The binder covers a surface of a Pseudomonas DUF4440 domain-containing protein where strands meet a helix and neighboring loops. Hydrophobic side chains make up much of this surface, with arginines, lysines and an aspartate alongside them. The binder is a nanobody of 117 residues, and numbering runs sequentially along each chain instead of following an antibody scheme. No experiment stands behind the structures or binding outcomes described here; all are predictions.

Target sequence: MKLKTGLACAALMLLTACGTFKPKSDDQIVTDRGEQRLQALKQGDYEKAYSFMSPTYRATSSLDRFKATVGRGAAMMQDYKVGEAKCEVDTCTLQVSANYHFLDKGARVPTKPMTVPRTNLERWIKVDGDWWFVKID

Starting binder sequence: EVQLVESGGGLVQPGGSLRLSCAASGGSSDYLMTGWFRQAPGKEREFVAAIFYSDRSTAYADSVKGRFTISADNSKNTAYLQMNSLKPEDTAVYYCAKVYDGNRFDWGQGTLVTVSS

Folding the sequences together gives this model.
């Protein structure tokens, strides 16, 4: 004859947390994800940066290929500014500007750093409820 | 072993146009951007225009925006600089470069552009 199992039930002192959930607008979601992607690139966190790429990109390009192509360019980024997102249904454009810093260390005479200003309209798409960066190419 | 050869420089009057070419031989697609730079007598070399390999985006120095256009034909491994509305201040030796990272450039030998009446 066996007894019933006694088991510890954890008390639920979980009351919680906060009820302030207002959904972000698509503009805010894309702006925030765009900022996170650029910050990851600037910090050299290429695994995180890669995670923002569309499912189609990630299915056809590995993380190692991403580091070898996109990561190399991102290492020269000094500053960035995320601008306005403009969204229509399942697509957004996000304005991004950045300064890239180049120094030719191979020159026989010391050269000054050269700054290359760059402004892009990034394209973002919504797939299955999530927003993804689309690399054109 | 990349070789870069600029061509298309010459003497032109103010308001005129020139198209520079930068033909690369033996190169690969293992680079970040192709850029045009210029150096006027007694001045430091300065950035003019760039086209990025990864997304074909372009960048321009403020002094040339709206007048100069960079483009590339990857099938010919050639970059171009269309220079319109030329001014005497555009007089310089123009260099193309392939930039592989922030610290490594391959340069062409340069082509002289003179804008003078």
């Amino acid at each position: 004859m066996k007894l019933k199992t006694g088991l510890a039930c954890a008390a639920l002192m979980l009351l919680t947390a906060c009820g302030t959930f207002k959904p972000k607008s698509d503009d805010q979601i894309v702006t925030d994800r765009g900022e996170q992607r650029l910050q990851a690139l600037k910090q050299g966190d290429y695994e995180k940066a890669y995670s923002f790429m569309s499912p189609t990109y990630r299915a056809t390009s590995s993380l190692d290929r991403f580091k070898a192509t996109v990561g190399r360019g991102a290492a020269m980024m000094q500053d960035y500014k995320v601008g306005e997102a403009k969204c229509e249904v399942d697509t957004c454009t996000l304005q991004v500007s950045a300064n890239y810093h180049f120094l030719d260390k191979g020159a026989r005479v010391p050269t000054k750093p050269m700054t290359v200003p760059r402004t892009n309209l990034e394209r973002w798409i919504k797939v299955d409820g999530d927003w993804w960066f689309v690399k054109i190419d | 072993e990349v070789q870069l050869v600029e061509s298309g420089g010459g003497l032109v009057q103010p308001g005129g146009s020139l198209r520079l070419s930068c033909a690369a031989s033996g190169g690969s697609s293992d680079y970040l951007m192709t850029g045009w730079f210029r150096q006027a007598p007694g001045k430091e070399r300065e950035f003019v225009a760039a086209i990025f390999y990864s997304d074909r985006s372009t960048a321009y120095a403020d002094s040339v925006k709206g007048r100069f256009t960079i483009s590339a034909d990857n099938s010919k491994n050639t970059a171009y600089l269309q220079m319109n509305s030329l001014k005497p201040e555009d007089t310089a030796v123009y260099y193309c470069a392939k930039v592989y990272d922030g610290n490594r450039f391959d340069w062409g030998q340069g082509t002289l552009v003179t804008v003078s009446s």

In the starting model, the binder's CDR1 loop reaches target Arg72, Gly73 and Phe102, while CDR2 gathers around target Val116 and Arg118. CDR3 meets target Arg72 and runs along the stretch from Phe102 to Lys105. The framework also takes part, with binder Phe37 and Phe47 against target Met114 and Val116, and binder Glu44 paired with target Lys112. Each variant is made from and compared with the reference, the best design up to that point.

The first variant combines phenylalanine 52 to proline, serine 54 to alanine and serine 57 to aspartate in CDR2. In the reference, binder Phe52 rests on target Val116 and Arg118, Ser54 grazes target Lys135, Ile136 and Asp137, and Ser57 hydrogen-bonds to target Arg118. When these mutations enter the binder, predicted affinity falls, and they are dropped. No reliable bound structure emerges. Losing the aromatic ring is a plausible cause, but the three effects cannot be separated.

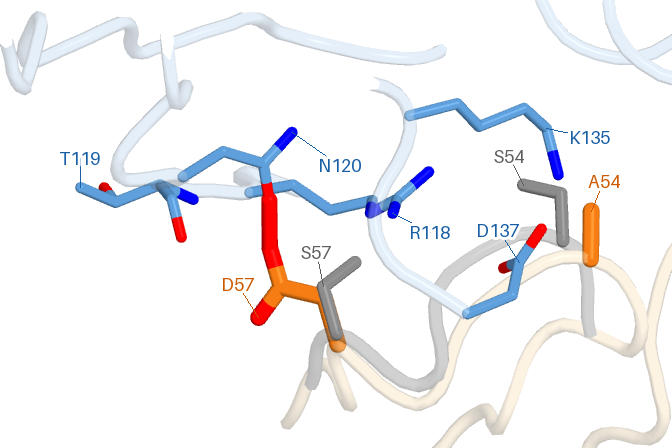
Serine 57 to aspartate and serine 54 to alanine are shown near target Arg118, Asn120 and Lys135, with old side chains gray, new ones orange and target residues blue. Only one of the repeated predictions is pictured each time, with dashes for its possible hydrogen bonds; some don't hold up in repeat predictions, and the text doesn't count them.

Serine 54 to aspartate changes only the CDR2 residue that skims target Lys135 to Asp137. With this mutation, predicted binding improves, and the variant becomes the reference. Binder Asp54 forms a salt bridge with target Arg118 and a backbone hydrogen bond with target Lys135. A negative charge probably suits this basic patch, which the neutral serine hardly engages.

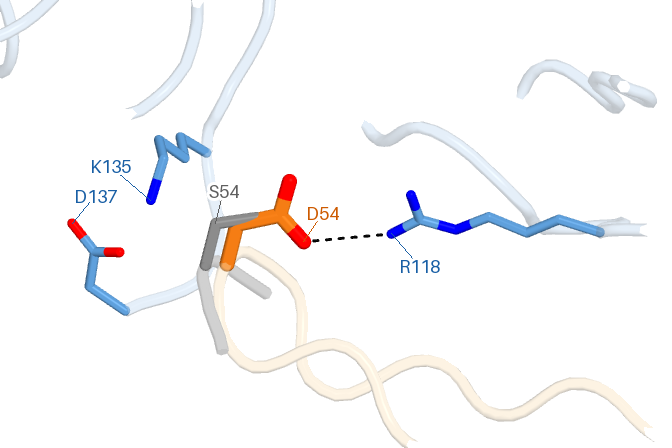
Serine 54 to aspartate is shown with target Arg118, Lys135 and Asp137.

Glycine 102 to alanine adds a methyl group to a CDR3 residue whose backbone hydrogen-bonds to that of target Leu103. The prediction: essentially no change in binding, so glycine stays. Alanine keeps the backbone bond and touches target Met76 and Phe102, but backbone hydrogen bonds from binder Asp54 to target Lys135 and from binder Asn103 to target Lys105 disappear. The gains and losses may cancel.

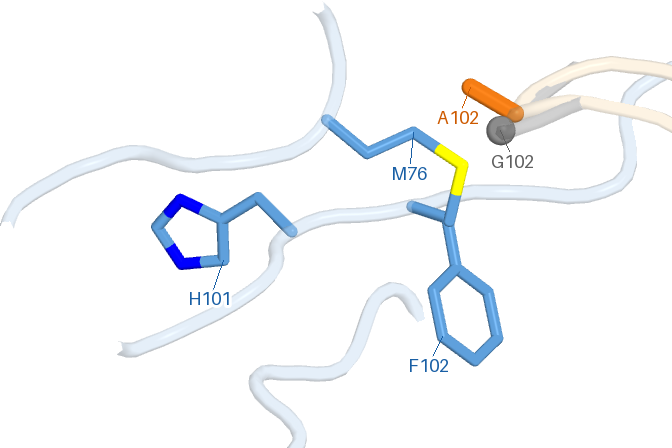
Glycine 102 to alanine is shown with target Met76, His101 and Phe102.

Aspartate 101 to glutamate lengthens a CDR3 side chain in faint contact with target Arg72, Met76 and Phe102. This variant is predicted to leave the binder less able to bind the target, and it is discarded. Its placement on the target is uncertain, so contacts cannot explain the loss. Since the charge is conserved, side-chain length or loop shape may be responsible.

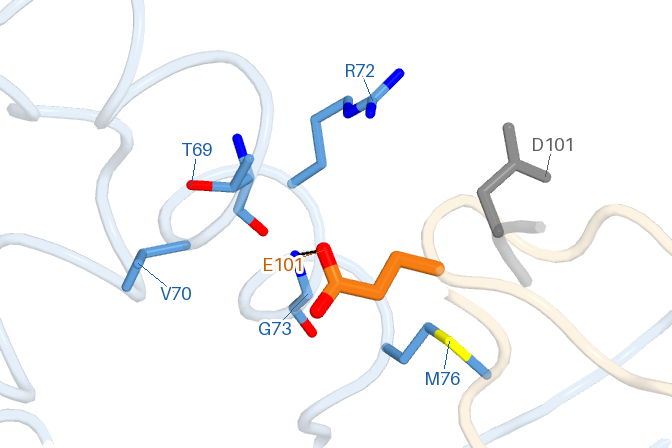
Aspartate 101 to glutamate is shown with target Arg72, Gly73 and Met76.

Tyrosine 100 to arginine, glycine 102 to asparagine and phenylalanine 105 to leucine come together in CDR3. Binder Tyr100 lies against target Arg72 and shares a backbone hydrogen bond with it, Gly102 bonds to target Leu103, and Phe105 covers target Phe102, Asp104 and Met114. Relative to the reference, the set seems to leave modelled complex formation about the same and is not kept. Binder Arg100 retains the backbone bond but sits near the like charge of target Lys105. Binder Asn102 loses the bond to target Leu103, while Leu105 bonds to the backbone of target Leu103 and Lys105 and still meets target Phe102 and Met114. With some CDR1 and CDR2 contacts also lost, the interface appears to trade one set of interactions for another.

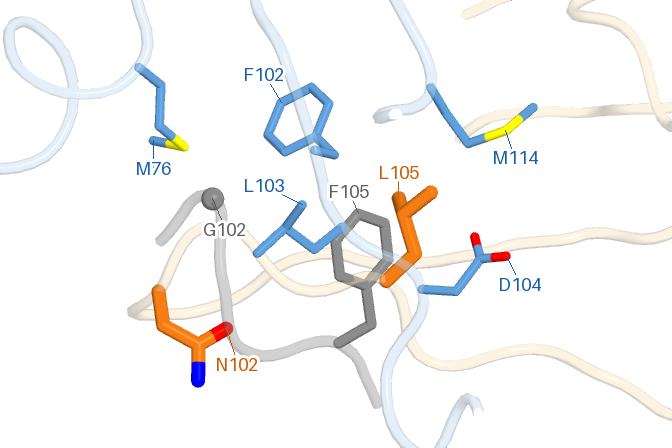
Phenylalanine 105 to leucine and glycine 102 to asparagine are shown with target Met76, Phe102, Leu103 and Met114.

Phenylalanine 105 to proline replaces the CDR3 ring that sits against target Phe102, Asp104 and Met114. When proline goes into the binder, predicted affinity rises, and the mutation is carried forward. Binder Pro105 still meets target Phe102 and Asp104. Binder Met33, Phe37 and Val99 gain contacts with target Val116, Phe102 and Met76, respectively, although binder Asp54 loses its bond to target Lys135. The smaller, more rigid residue may steady the loop and let the hydrophobic surfaces settle closer together.

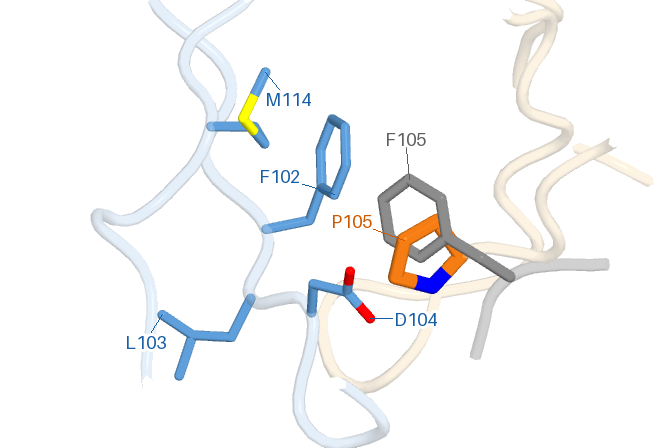
Phenylalanine 105 to proline is shown with target Phe102, Leu103, Asp104 and Met114.

Phenylalanine 52 to asparagine alters the CDR2 residue that now lies across target Tyr100, Val116 and Arg118. In this case, computed binding suffers severely, and phenylalanine stays. The model finds no dependable arrangement of the complex. A small polar amide presumably cannot cover the nonpolar surface offered by the target's tyrosine ring, valine and arginine stem.

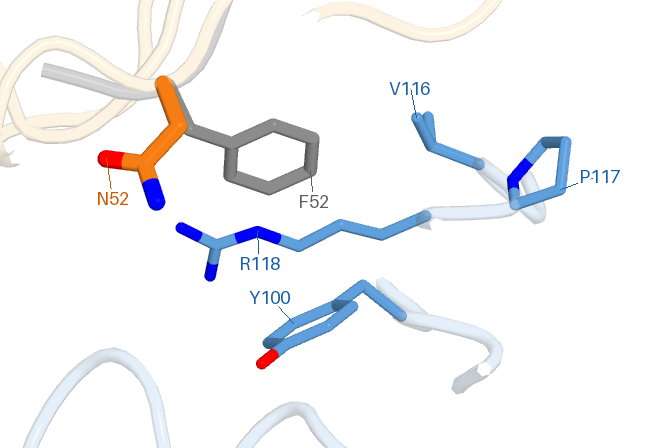
Phenylalanine 52 to asparagine is laid onto the reference pose beside target Tyr100, Val116 and Arg118.

Aspartate 55 to tryptophan replaces a CDR2 residue that forms a salt bridge with target Arg118 and a hydrogen bond with target Asn120. The predicted result: a worse binder, which is set aside. Tryptophan leans on target Arg118, Phe133 and Lys135, but both polar interactions are gone, as are the backbone bonds from binder Asp30 and Tyr100 to target Arg72. The added packing apparently does not repay these losses.

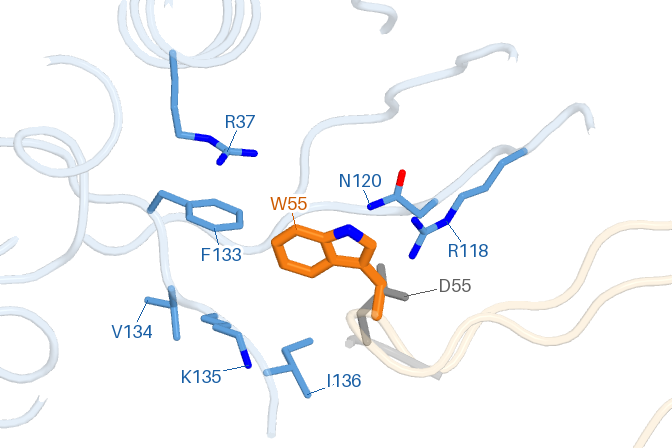
Aspartate 55 to tryptophan is shown with target Arg118, Asn120, Phe133 and Lys135.

Asparagine 103 to arginine changes a CDR3 residue that hydrogen-bonds to target Lys105. The variant is expected to leave the binder about as able to bind the target, and the reference stands. Arginine only brushes target Leu103. Elsewhere, binder Arg45 gains a salt bridge with target Asp104 and contact with target Met114, which may offset the missing hydrogen bond and reduced packing by binder Glu44 and Pro105.

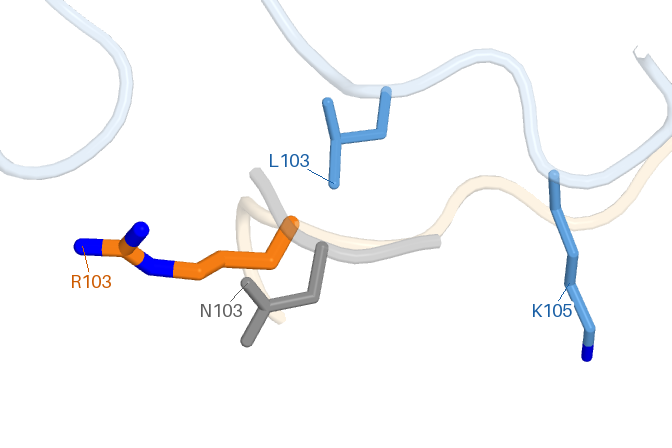
Asparagine 103 to arginine is shown with target Leu103 and Lys105.

Asparagine 103 to tyrosine puts an aromatic ring in place of the same partner of target Lys105. Relative to the reference, it seems to disfavor complex formation in the model and is dropped. Tyrosine scarcely reaches target Leu103, and binder Glu44 no longer rests against target Lys112, though binder Trp107 gains packing with target Asp104. The arginine variant also loses the hydrogen bond, so the difference may be that no new salt bridge compensates here.

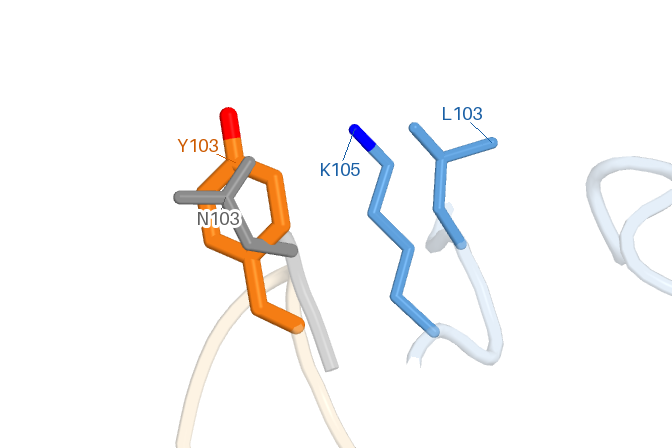
Asparagine 103 to tyrosine is shown with target Leu103 and Lys105.

Phenylalanine 52 to glutamate places an acid where the binder's ring meets target Tyr100, Val116 and Arg118. When this mutation is introduced, predicted affinity falls sharply, and the reference is retained. No trustworthy bound structure is obtained. Although glutamate could in principle pair with the target's arginine, this result and the asparagine variant suggest that the position needs nonpolar bulk.

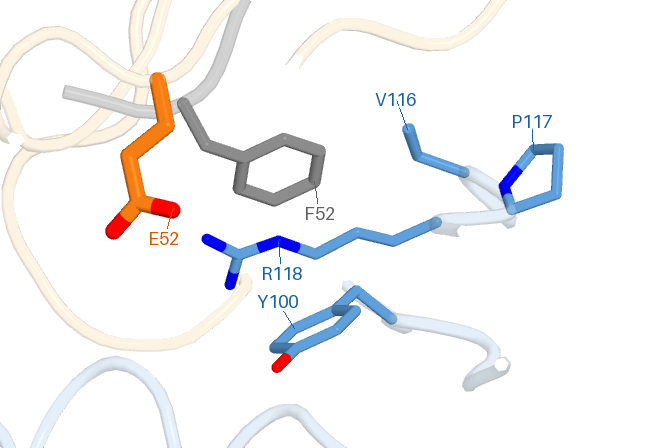
Phenylalanine 52 to glutamate is laid onto the reference pose beside target Tyr100, Val116 and Arg118.

Aspartate 55 to glutamate adds one methylene to the binder's partner for target Arg118 and Asn120. Here predicted binding suffers greatly, and aspartate stays. Glutamate makes no consistent contact with the target, and binder Asp30 and Tyr100 lose their backbone bonds to target Arg72, with the tyrosine's packing lost too. Tryptophan at this position disrupts the same bonds, suggesting that the short aspartate helps seat the whole binder.

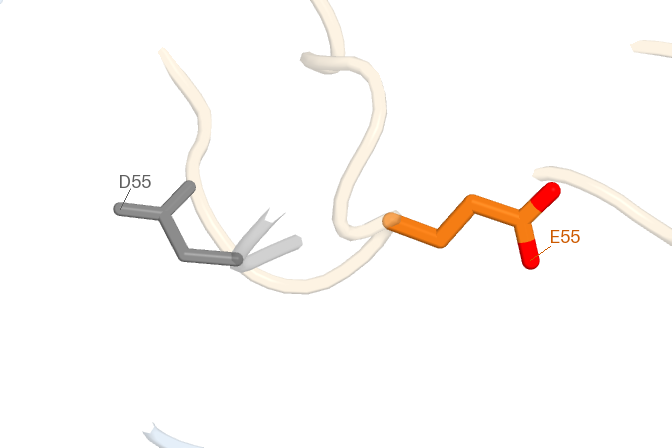
Aspartate 55 to glutamate is shown with the old binder laid onto the new pose, where no target residue is near enough to draw.

Glycine 102 to alanine returns, now in a reference containing Pro105, where the glycine still bonds to the backbone of target Leu103. The prediction: a better binder, which becomes the reference. Alanine preserves that bond and meets target Met76, while binder Pro105 and Trp107 gain contact with target Leu103 and Phe102, respectively. Hydrogen bonds from binder Asn103 and Trp107 to target Lys105 and Asp104 are lost. Only the proline distinguishes this from the earlier alanine variant, so it probably shapes the loop in a way that makes the methyl group useful.

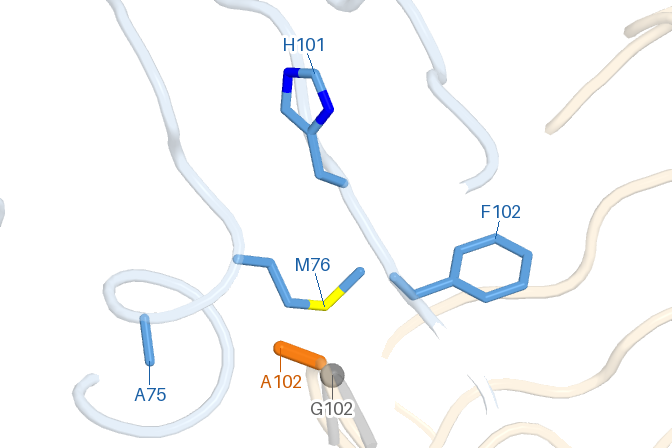
Glycine 102 to alanine is shown with target Ala75, Met76, His101 and Phe102.

Tyrosine 100 to asparagine shrinks the CDR3 residue that holds target Arg72 through packing and a backbone hydrogen bond. The variant is predicted to leave the binder far less able to bind the target, and it is discarded. Asparagine loses both interactions and merely grazes target Met76. Binder Ala102, Asn103 and Pro105 also lose contacts, despite some gains in CDR1. A long side chain may be needed to position the loop, consistent with arginine keeping the backbone bond in the earlier combination.

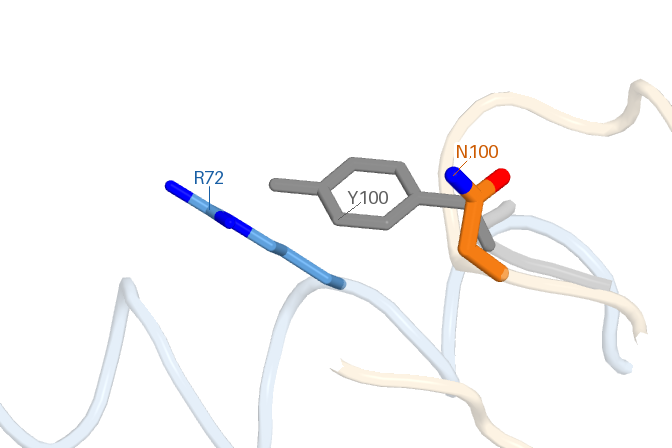
Tyrosine 100 to asparagine is shown with target Arg72.

Methionine 33 to isoleucine in CDR1 is combined with tyrosine 53 to tryptophan and serine 57 to threonine in CDR2. Binder Met33 touches target Val116, Tyr53 has no stable partner on the target, and Ser57 hydrogen-bonds to target Arg118. Relative to the reference, the combination seems to favor modelled complex formation, and all three are kept. Binder Ile33 only skims target Met76, Thr57 grazes target Arg118 and Asn120, and Trp53 still lacks a stable contact. The contacts do not explain the gain, and no single mutation can be credited.

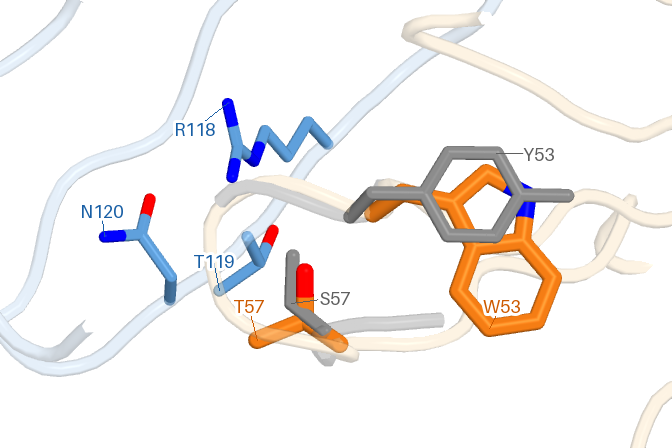
Serine 57 to threonine and tyrosine 53 to tryptophan are shown with target Arg118, Thr119 and Asn120.

Leucine 32 to valine shortens a CDR1 side chain resting on target Arg72. When valine is put into the binder, predicted affinity holds, and leucine is retained. Valine meets target Arg72, Gly73 and Met76, and binder Ile33 gains contact with target Val116. The additional contacts bring no clear benefit, which suggests that either aliphatic residue serves against this helix.

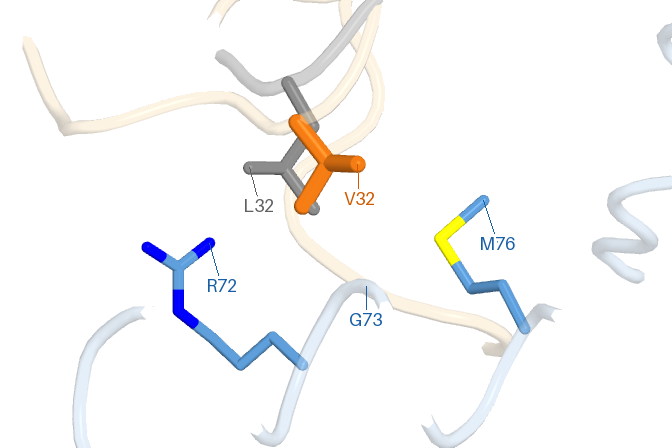
Leucine 32 to valine is shown with target Arg72, Gly73 and Met76.

The best design overall carries methionine 33 to isoleucine, tyrosine 53 to tryptophan, serine 54 to aspartate, serine 57 to threonine, glycine 102 to alanine and phenylalanine 105 to proline. It is predicted to bind far better than the starting binder, and its interface is modelled with confidence.

Final binder sequence: EVQLVESGGGLVQPGGSLRLSCAASGGSSDYLITGWFRQAPGKEREFVAAIFWDDRTTAYADSVKGRFTISADNSKNTAYLQMNSLKPEDTAVYYCAKVYDANRPDWGQGTLVTVSS

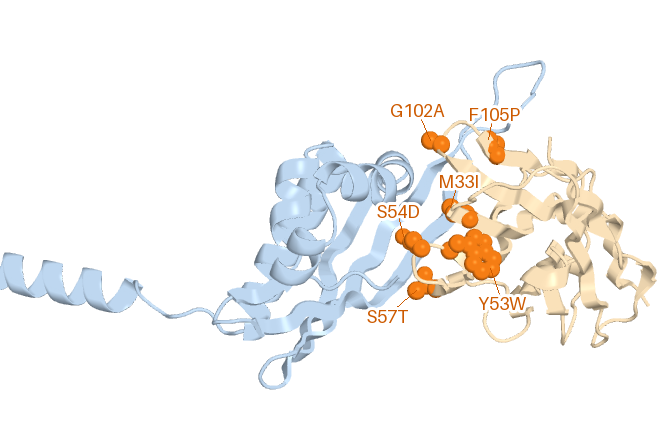
The whole final complex is shown with the target pale blue, the binder pale orange and the side chains that differ from the start as orange spheres.

Against this target, the predictions favor hydrophobic coverage of the strands together with acidic partners for the basic residues. In CDR2, that means an aromatic Phe52 over target Tyr100, Val116 and Arg118, with short acids at binder positions 54 and 55 pairing with that arginine. Binder Asp30 and Glu44 form salt bridges with target Arg72 and Lys112, and framework Phe37, Phe47 and Trp107 cover target Phe102, Met114 and Val116, although no variant tests these five binder positions. In CDR3, the predictions favor a large residue such as Tyr100 against target Arg72, and compact Ala102 together with Pro105, preserving the backbone bond to target Leu103. Binder Ile33, Trp53 and Thr57 are supported only as a group. The predictions argue against small polar or acidic residues at binder position 52, larger side chains at 55, asparagine at 100, glutamate at 101 and tyrosine at 103.